The target is a NUDIX hydrolase from Bacillota: MELTETKLSGHTVYHGRIVNIHMDEVRLPNGKTSQREIVEHPGGVVILPLDERMQVVTVTQYRYAMGMAMTELPAGKLEPGERSDPTSAALRELHEEIGAVPGSFVPLGVLHSSPGIFTETLYLYLARDLTFDAPDPDEDEFLRIERIPFDTMVQRIMDGEITDAKTVATVLKTKVRLHL

The starting design is a 71-residue minibinder: SSGLYEIKVYRAELEFKDIEGEERDFKVIVGVKIDDEGEIYVHVYPLKKQKPDKAVVKEHAKKLVEKKLKQ

Structure prediction before any mutation:
Amino acid sequence: MELTETKLSGHTVYHGRIVNIHMDEVRLPNGKTSQREIVEHPGGVVILPLDERMQVVTVTQYRYAMGMAMTELPAGKLEPGERSDPTSAALRELHEEIGAVPGSFVPLGVLHSSPGIFTETLYLYLARDLTFDAPDPDEDEFLRIERIPFDTMVQRIMDGEITDAKTVATVLKTKVRLHL
Amino acid sequence: SSGLYEIKVYRAELEFKDIEGEERDFKVIVGVKIDDEGEIYVHVYPLKKQKPDKAVVKEHAKKLVEKKLKQ
């Protein structure tokens, strides 16, 4: 059975600062039509910064959509022109959020956040051999930086204390890759 | 056969004249990968959040990397 769905028509329902939302009419594999709600996102990068003491450099910030503070890996959206070079974007985000410059940078693959409706592709990285510039956060950012032992990160993930999907995925992929 | 690779990352300073003849000096972060055929790929981030012409900055970064490899 061919799984492809074919776009028949579509229209934009919202143009946002970060996302665009459109409704498509599609033809299903069985020949019937259906509607698809699509949230278009530029994509992003996620970086696991691992220091020489096996600590993960994390950020904690208020996630308004969830109504709570969440501990996460440094991450950020791609800016215009960065889609062709997510590695440069990842180096930028790492430096902007925690001031870090890695010596070693390993792509860990991609993650699709919620492919049923959301086009966000996340490019995942492991960063080691870190050096730090002086931090320069925006004055309107309330961002807490914390170094957490890698094993503690894994334990908090398994206990349900860390629930950010991109953080969970990237930490666990790193655990498997490095045999930790 | 994972296809996964390490990108070596350096702090560097690029000095060149732009297309308007102005001298430019960027402190940059340069990520470098060399593929199995010896091709050099660079990833560049200027540290002051400047947004220069990406192709020009990448070209100069690649030349710097190639020069260092000959030494």
């Amino acid at each position: 059975m061919e799984l492809t769905e074919t776009k028949l028509s579509g229209h934009t329902v919202y143009h946002g600062r970060i996302v665009n939302i459109h409704m498509d009419e599609v033809r299903l594999p069985n020949g019937k039509t259906s509607q698809r709600e699509i949230v278009e996102h530029p994509g992003g990068v996620v970086i696991l910064p691992l220091d020489e003491r096996m600590q993960v450099v994390t950020v904690t910030q208020y996630r308004y959509a969830m109504g709570m503070a969440m501990t996460e890996l440094p991450a950020g959206k791609l800016e215009p022109g960065e889609r062709s070079d997510p590695t440069s974007a990842a180096l930028r985000e790492l430096h902007e959020e925690i001031g870090a410059v890695p010596g070693s940078f390993v792509p860990l693959g991609v993650l699709h956040s919620s492919p049923g409706i959301f086009t966000e592709t996340l490019y995942l990285y492991l960063a080691r051999d870190l050096t730090f510039d002086a931090p320069d956060p925006d004055e309107d950012e309330f961002l807490r930086i914390e170094r957490i032992p890698f094993d503690t990160m894994v334990q908090r993930i398994m206990d349900g204390e860390i629930t950010d999907a991109k953080t969970v995925a990237t930490v666990l992929k790193t655990k498997v890759r490095l045999h930790l | 056969s994972s296809g996964l690779y390490e990108i070596k990352v350096y702090r560097a300073e690029l000095e060149f004249k732009d297309i308007e003849g102005e001298e430019r000096d960027f402190k940059v972060i340069v990520g470098v990968k060399i593929d199995d055929e010896g091709e050099i790929y660079v990833h560049v981030y200027p540290l002051k959040k400047q947004k220069p012409d990406k192709a020009v900055v990448k070209e100069h970064a690649k030349k710097l990397v190639e020069k260092k490899l000959k030494q």

The binder's first strand pairs with a target strand through backbone hydrogen bonds to Gly103 and Phe105. Its other strands reach over a neighboring target helix, which presents Thr87, Ser88, Leu91, Arg92 and His95, with Asp85 just ahead of it. Throughout, residues numbered 85 and above are the target's, and lower numbers are the binder's. All structures and effects on binding come from a prediction model, so they are presumably reasonable guesses, and none has been measured.

The first variant combines S2L, G3L, V44P and K49G. Ser2 and Gly3 make no steady contact, Val44 in the third strand hydrogen bonds to Ser88 through its backbone, and Lys49 grazes Glu96. For this variant, the predicted affinity improves, and all four mutations are kept. Pro44 preserves the hydrogen bond, the other new residues stay clear of the target, and Ile29 loses touch with Leu91. Proline may stiffen the backbone in a useful shape, but the contacts don't explain the gain.

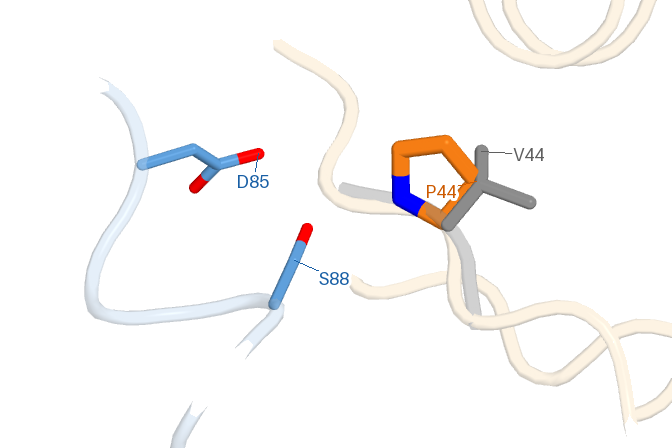
V44P near Asp85 and Ser88, with the old side chain in gray, the new one in orange and target residues in blue. Only one of the repeated predictions is pictured each time, with dashes for its possible hydrogen bonds; the text goes by what most predictions agree on, which may be fewer bonds.

Y45W enlarges a third-strand tyrosine that lies against Leu91, Arg92 and His95. Here the model has the variant binding much worse than the best design so far. Tryptophan still meets Arg92 and His95 but gives up Leu91. Its larger ring system probably cannot settle against the helix as tyrosine does.

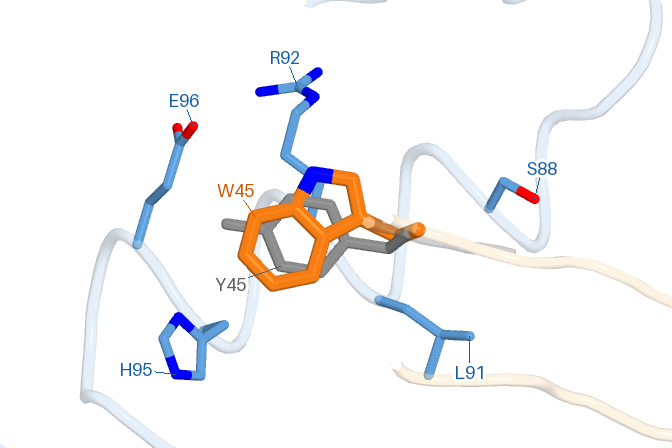
Y45W with Ser88, Leu91, Arg92, His95 and Glu96.

Next come E6D, I29V and Y45Q. Glu6 hydrogen bonds to Ser104 and rests against Val106, Ile29 in the second strand touches His95 and Val101, and Tyr45 spans Leu91, Arg92 and His95. Think of this set as a large predicted downgrade. Asp6 trades its neighbors for a salt bridge with Arg177, and Val29 and Gln45 both touch Leu91 but miss His95. Uncovering that histidine is a plausible cost, though the mutations cannot be separated.

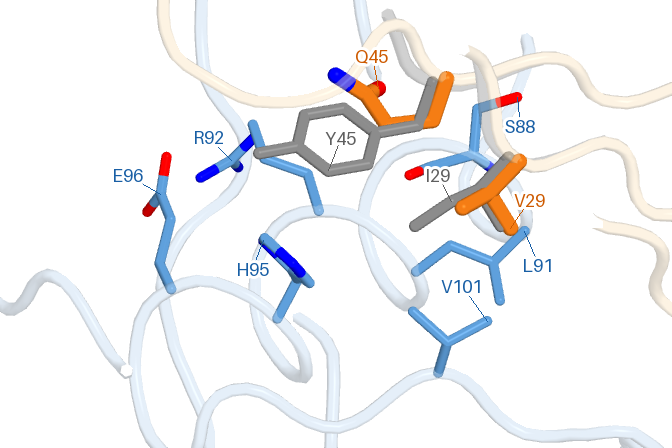
Y45Q and I29V with Leu91, Arg92, His95 and Val101 among the surrounding target residues.

Y10F removes the hydroxyl from a first-strand residue that has no steady target contact. Modelled binding improves, and Phe10 is carried forward. It makes no contact either, but the binder's Lys48 gains a salt bridge with Asp138. The effect is presumably indirect, perhaps through the way the binder's own sheet settles.

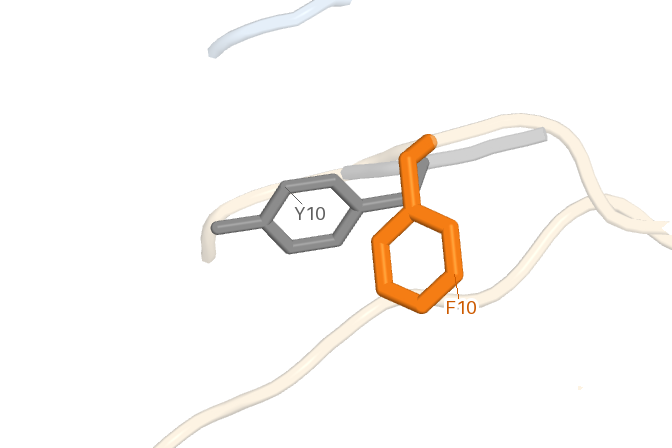
Y10F, with no target residue close enough to draw.

Another variant carries L3I, V9I, H43Q and K48M. In the best design so far, Leu3 makes a backbone hydrogen bond to Arg177, and Val9 pairs with Gly103 while touching Leu91 and Pro102. His43 hydrogen bonds to Asp85 and lies against Thr87 and Ser88, and Lys48 forms salt bridges with Asp136 and Asp138. The computed outcome is a heavy loss. The model cannot place the binder with confidence, so there are no new contacts to read. Crowding at position 9, losing the ring at 43 and losing the charge at 48 are all possible causes.

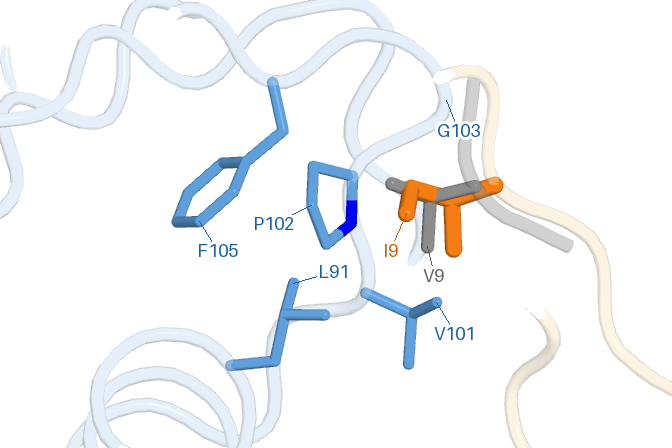
V9I with Leu91, Val101, Pro102, Gly103 and Phe105.

Y5F, H43R and Y45V alter a loop tyrosine that brushes Phe105, Val106 and Pro107, the histidine beside Asp85, and the tyrosine over Leu91, Arg92 and His95. Predicted binding is worse than that of the best design so far. Phe5 stays peripheral, while Arg43 forms a salt bridge with Asp85 and a hydrogen bond to Ser88. Val45 falls short of His95, Pro44 loses its hydrogen bond, and Ile7 leaves Pro107. The new polar contacts apparently do not make up for these losses.

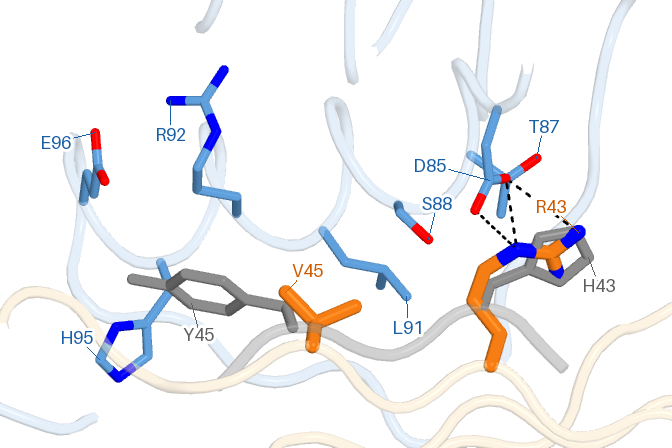
H43R and Y45V with Asp85, Thr87, Ser88, Leu91, Arg92, His95 and Glu96.

H43T on its own replaces the ring that contacts Asp85, Thr87 and Ser88 with a short, branched side chain. For this variant, the predicted affinity declines sharply. Threonine only skims Asp85 and Ser88, the hydrogen bond from Pro44 disappears, and Tyr45 loses His95. A side chain this small probably leaves the third strand poorly seated along the helix.

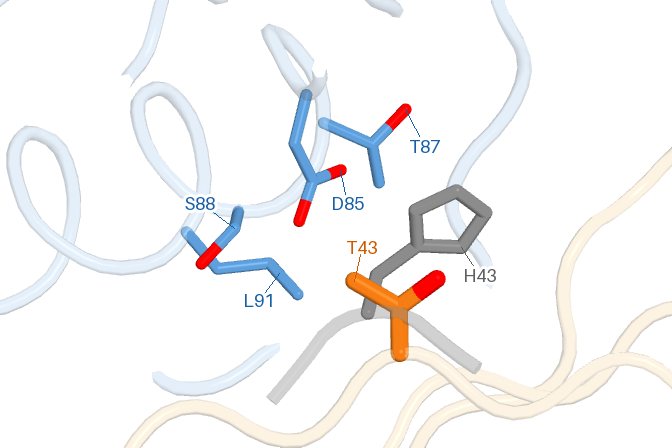
H43T with Asp85, Thr87, Ser88 and Leu91.

H43Y puts a larger ring in that same spot, together with L47I and L64F. Leu47 is a loop residue that just reaches His95, and Leu64, in the binder's helix, has no steady target contact. This time the model has the variant binding better, and all three mutations are kept. Tyr43 lies against Thr87 and Ser88 without hydrogen bonding to Asp85, Ile47 sits more fully against His95, and Phe64 stays out of the interface. Better coverage of the target helix may be the reason, though no single mutation can take the credit. The hydrogen bond to Asp85, at least, looks dispensable.

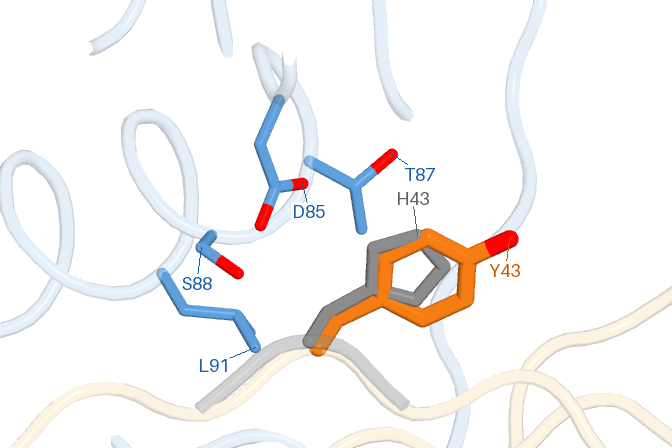
H43Y with Asp85, Thr87, Ser88 and Leu91.

L3T, P44N, Y45N and I47T introduce small polar side chains. Leu3 brushes the Val106 to Leu108 stretch and Arg177, Pro44 bonds to Ser88, and Tyr45 and Ile47 share His95, with the tyrosine also covering Leu91 and Arg92. This amounts to a major downgrade in predicted binding. Asn44 keeps the backbone bond, but Asn45 holds only Arg92, and neither threonine makes steady contact. Lys58, in the binder's helix, also loses its salt bridge with Asp85. The likeliest explanation is that too little nonpolar surface remains over Leu91 and His95.

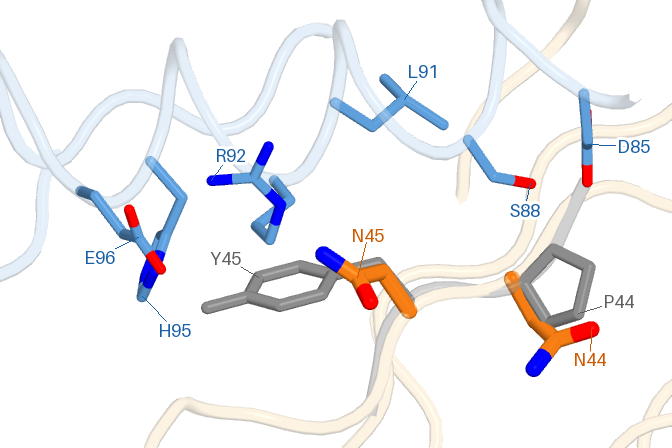
Y45N and P44N with Ser88, Leu91, Arg92 and His95 among the nearby target residues.

The next variant has L3N, R11V, I47T and K48N. Leu3 is at the margin and Ile47 is on His95. Arg11 lies along Val101, hydrogen bonds to Thr131 and pairs with Asp133, while Lys48 touches Glu96, bonds to the backbone of Asp136 and pairs with Asp136 and Asp138. Modelled binding deteriorates badly. Thr47 keeps His95 here, but Val11 merely grazes Val101, and neither asparagine holds the target. The binder's Lys27 picks up Asp133, while Lys58 lets go of Asp85. Removing positive charges that face an acidic loop probably accounts for much of the drop.

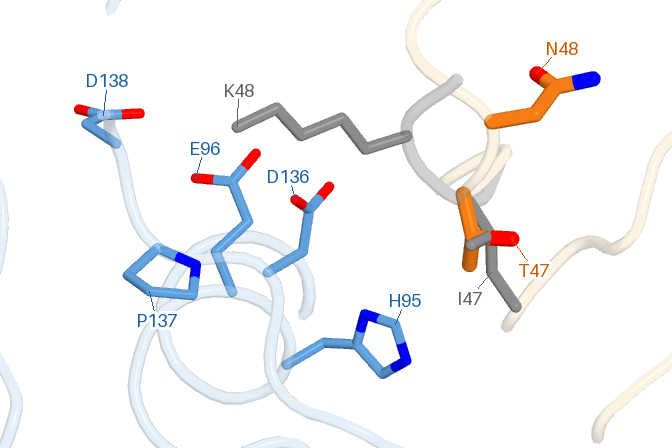
K48N and I47T with His95, Glu96, Asp136, Pro137 and Asp138.

Y5I, R11V, I29L and K58W touch widely separated parts of the interface. Tyr5 brushes Val106 and Pro107, Arg11 engages Val101, Thr131 and Asp133, Ile29 contacts His95 and Val101, and Lys58 pairs with Asp85. The computed result is a large loss, and no reliable placement of the binder emerges. Valine and tryptophan cannot form the salt bridges of the residues they replace, which may be the trouble, but there are no contacts to check this against.

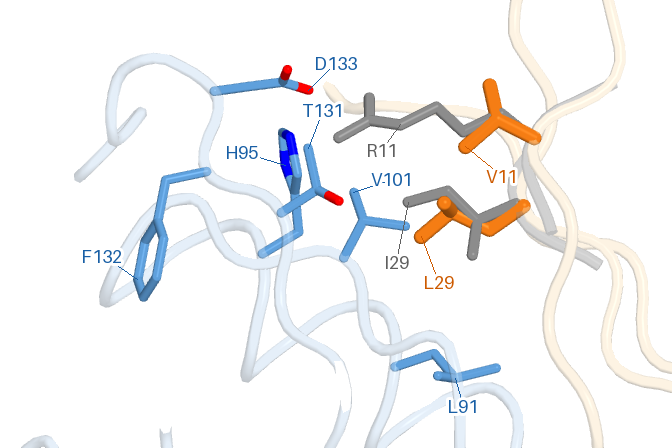
I29L and R11V with Leu91, His95, Val101, Thr131, Phe132 and Asp133.

L2S, F10Y and P44V return three positions to their starting residues. Leu2 lightly touches Pro107, Phe10 has no steady contact, and Pro44 bonds to Ser88. Predicted binding falls below that of the best design so far. Val44 keeps the bond, and Ser2 and Tyr10 stay off the target, but Lys48 loses its close fit against Glu96 and Asp136, including the backbone hydrogen bond. As with Y10F, the effect seems to be indirect.

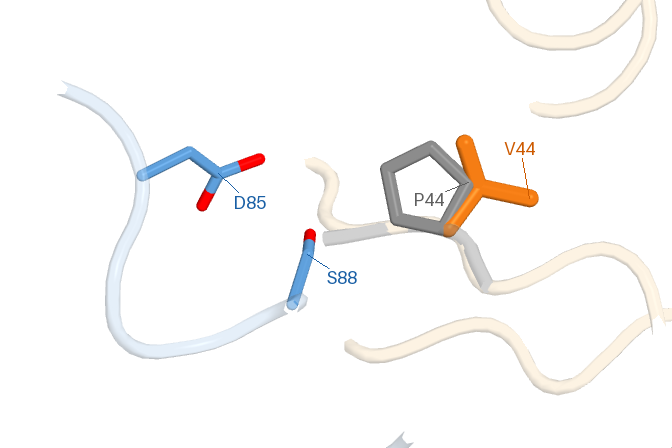
P44V with Asp85 and Ser88.

Y5L changes only the loop tyrosine at the edge of Val106 and Pro107. For this variant, the predicted affinity declines. Leucine makes similarly faint contact, with Phe105 and Pro107, and Lys48 again loosens from Glu96 and Asp136. The tyrosine may help set the binder's overall position, since its own contacts hardly explain the result.

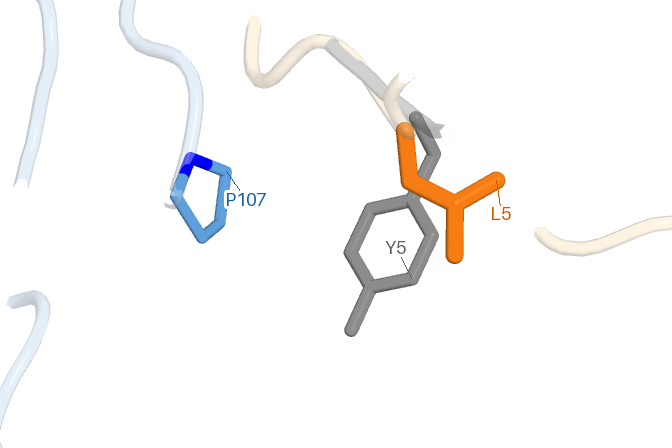
Y5L beside Pro107.

L3F, I29L, K48Y and K58S replace the marginal leucine, the isoleucine on His95 and Val101, the lysine at Asp136 and Asp138, and the lysine at Asp85. The model has this variant binding far worse, and the binder shifts on the target. Phe3 skims Pro107 and Tyr123, Leu29 exchanges His95 for Leu91, Tyr48 turns to His95, and Ser58 makes no steady contact. Ile7 and Val9 lose side-chain contacts along the paired strand. Without the lysines' salt bridges, the binder may be freer to slide.

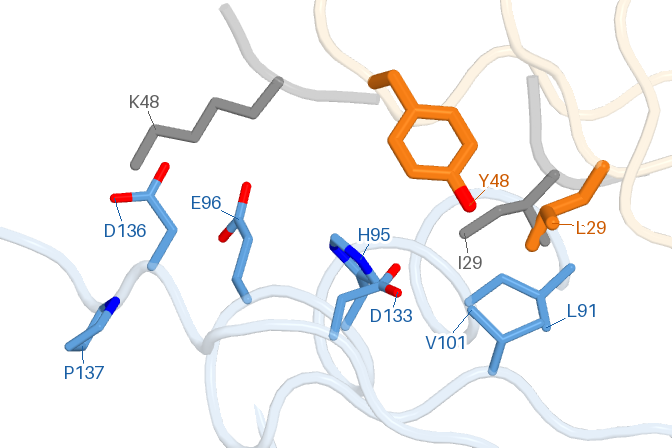
K48Y and I29L with Leu91, His95, Val101 and Asp136 among the surrounding target residues.

L3F also appears with L4V, I47S and K48A. Leu3 brushes the region around Pro107, Leu4 has no steady contact, Ile47 rests on His95, and Lys48 engages Glu96, Asp136 and Asp138. Think of these as a steep downgrade in expected binding. Val4 finds Arg177, but Phe3, Ser47 and Ala48 make no steady contact, and Lys58 loses Asp85. The short side chains at 47 and 48 probably leave that binder loop with nothing to hold.

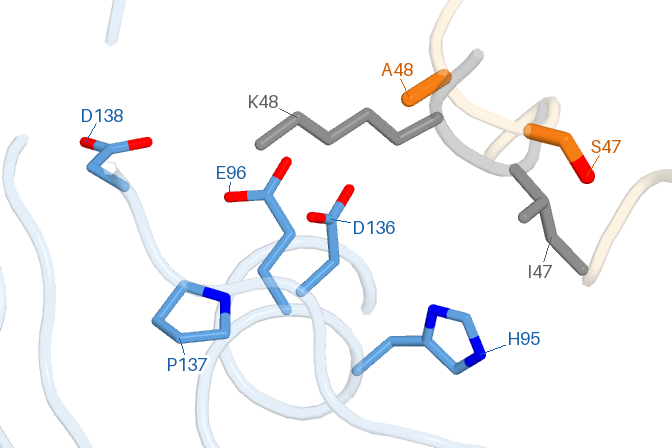
K48A and I47S with His95, Glu96, Asp136, Pro137 and Asp138.

K33Q neutralizes a second-strand lysine that has no steady target contact. Modelled binding deteriorates. Gln33 is equally out of reach, and Lys48 loses its hydrogen bond to the Asp136 backbone. Less positive charge near an acidic site could matter, but the contacts offer little explanation.

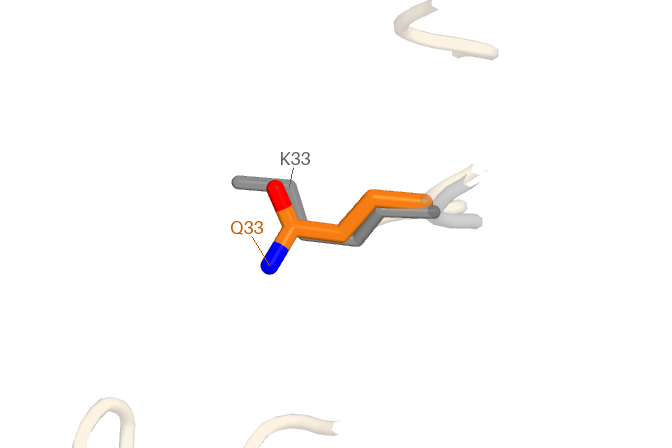
K33Q, with no target residue close enough to draw.

L4G, I40V and V56L change a loop, a strand and a helix residue, none in steady contact with the target. The computed outcome is a wash, so the best design so far stands. Gly4 comes lightly against Val106, Pro107 and Arg177, while Val40 and Leu56 remain outside the interface. These positions seem to tolerate this set of changes.

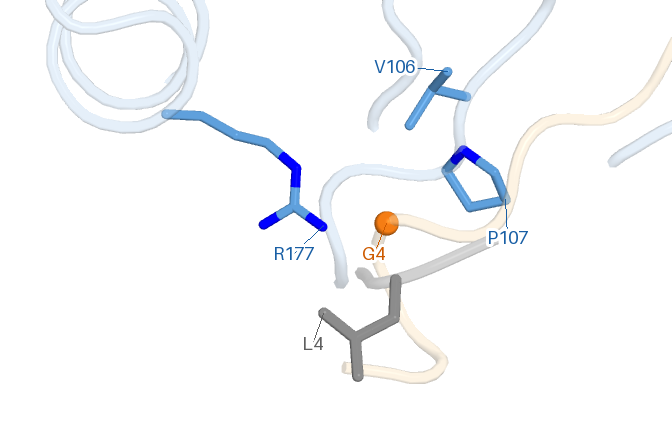
L4G with Val106, Pro107 and Arg177.

The best design overall carries S2L, G3L, Y10F, H43Y, V44P, L47I, K49G and L64F. It is predicted to bind far better than the starting design, with a confidently modelled interface.

Its sequence is: SLLLYEIKVFRAELEFKDIEGEERDFKVIVGVKIDDEGEIYVYPYPIKGQKPDKAVVKEHAKKFVEKKLKQ

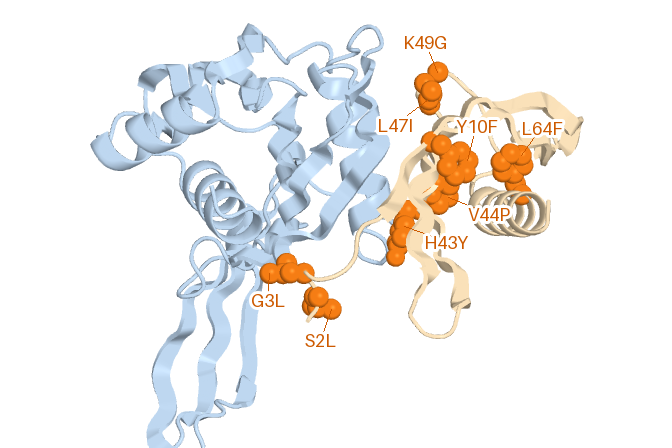
The final complex, with the target in pale blue, the binder in pale orange and the side chains that differ from the start as orange spheres.

For this target, the predictions favor a binder that pairs with the exposed strand and covers the adjacent helix. Ile7 and Val9 supply backbone hydrogen bonds to Phe105 and Gly103 along with compact nonpolar side chains, and Glu6 reaches Ser104. Over the helix, the model favors a ring at 43 against Thr87 and Ser88, proline at 44, tyrosine at 45 across Leu91, Arg92 and His95, and isoleucines at 29 and 47 against His95. Around this core it favors long, positive side chains, with Arg11 facing Asp133, Lys48 facing Asp136 and Asp138, and Lys58 facing Asp85. The evidence for those charges, and for positions 6, 9, 29, 44 and 47, comes only from combined mutations, and position 7 is never varied.

The clearest things to avoid are tryptophan at 45 and threonine at 43, each a large predicted loss alone. Variants that shrink position 45, make 47 small and polar, or remove the interface's positive charges also fare poorly. Away from the main contacts, the predictions prefer Tyr5, Phe10 and Lys33, so a residue with little or no target contact should not be assumed free to change.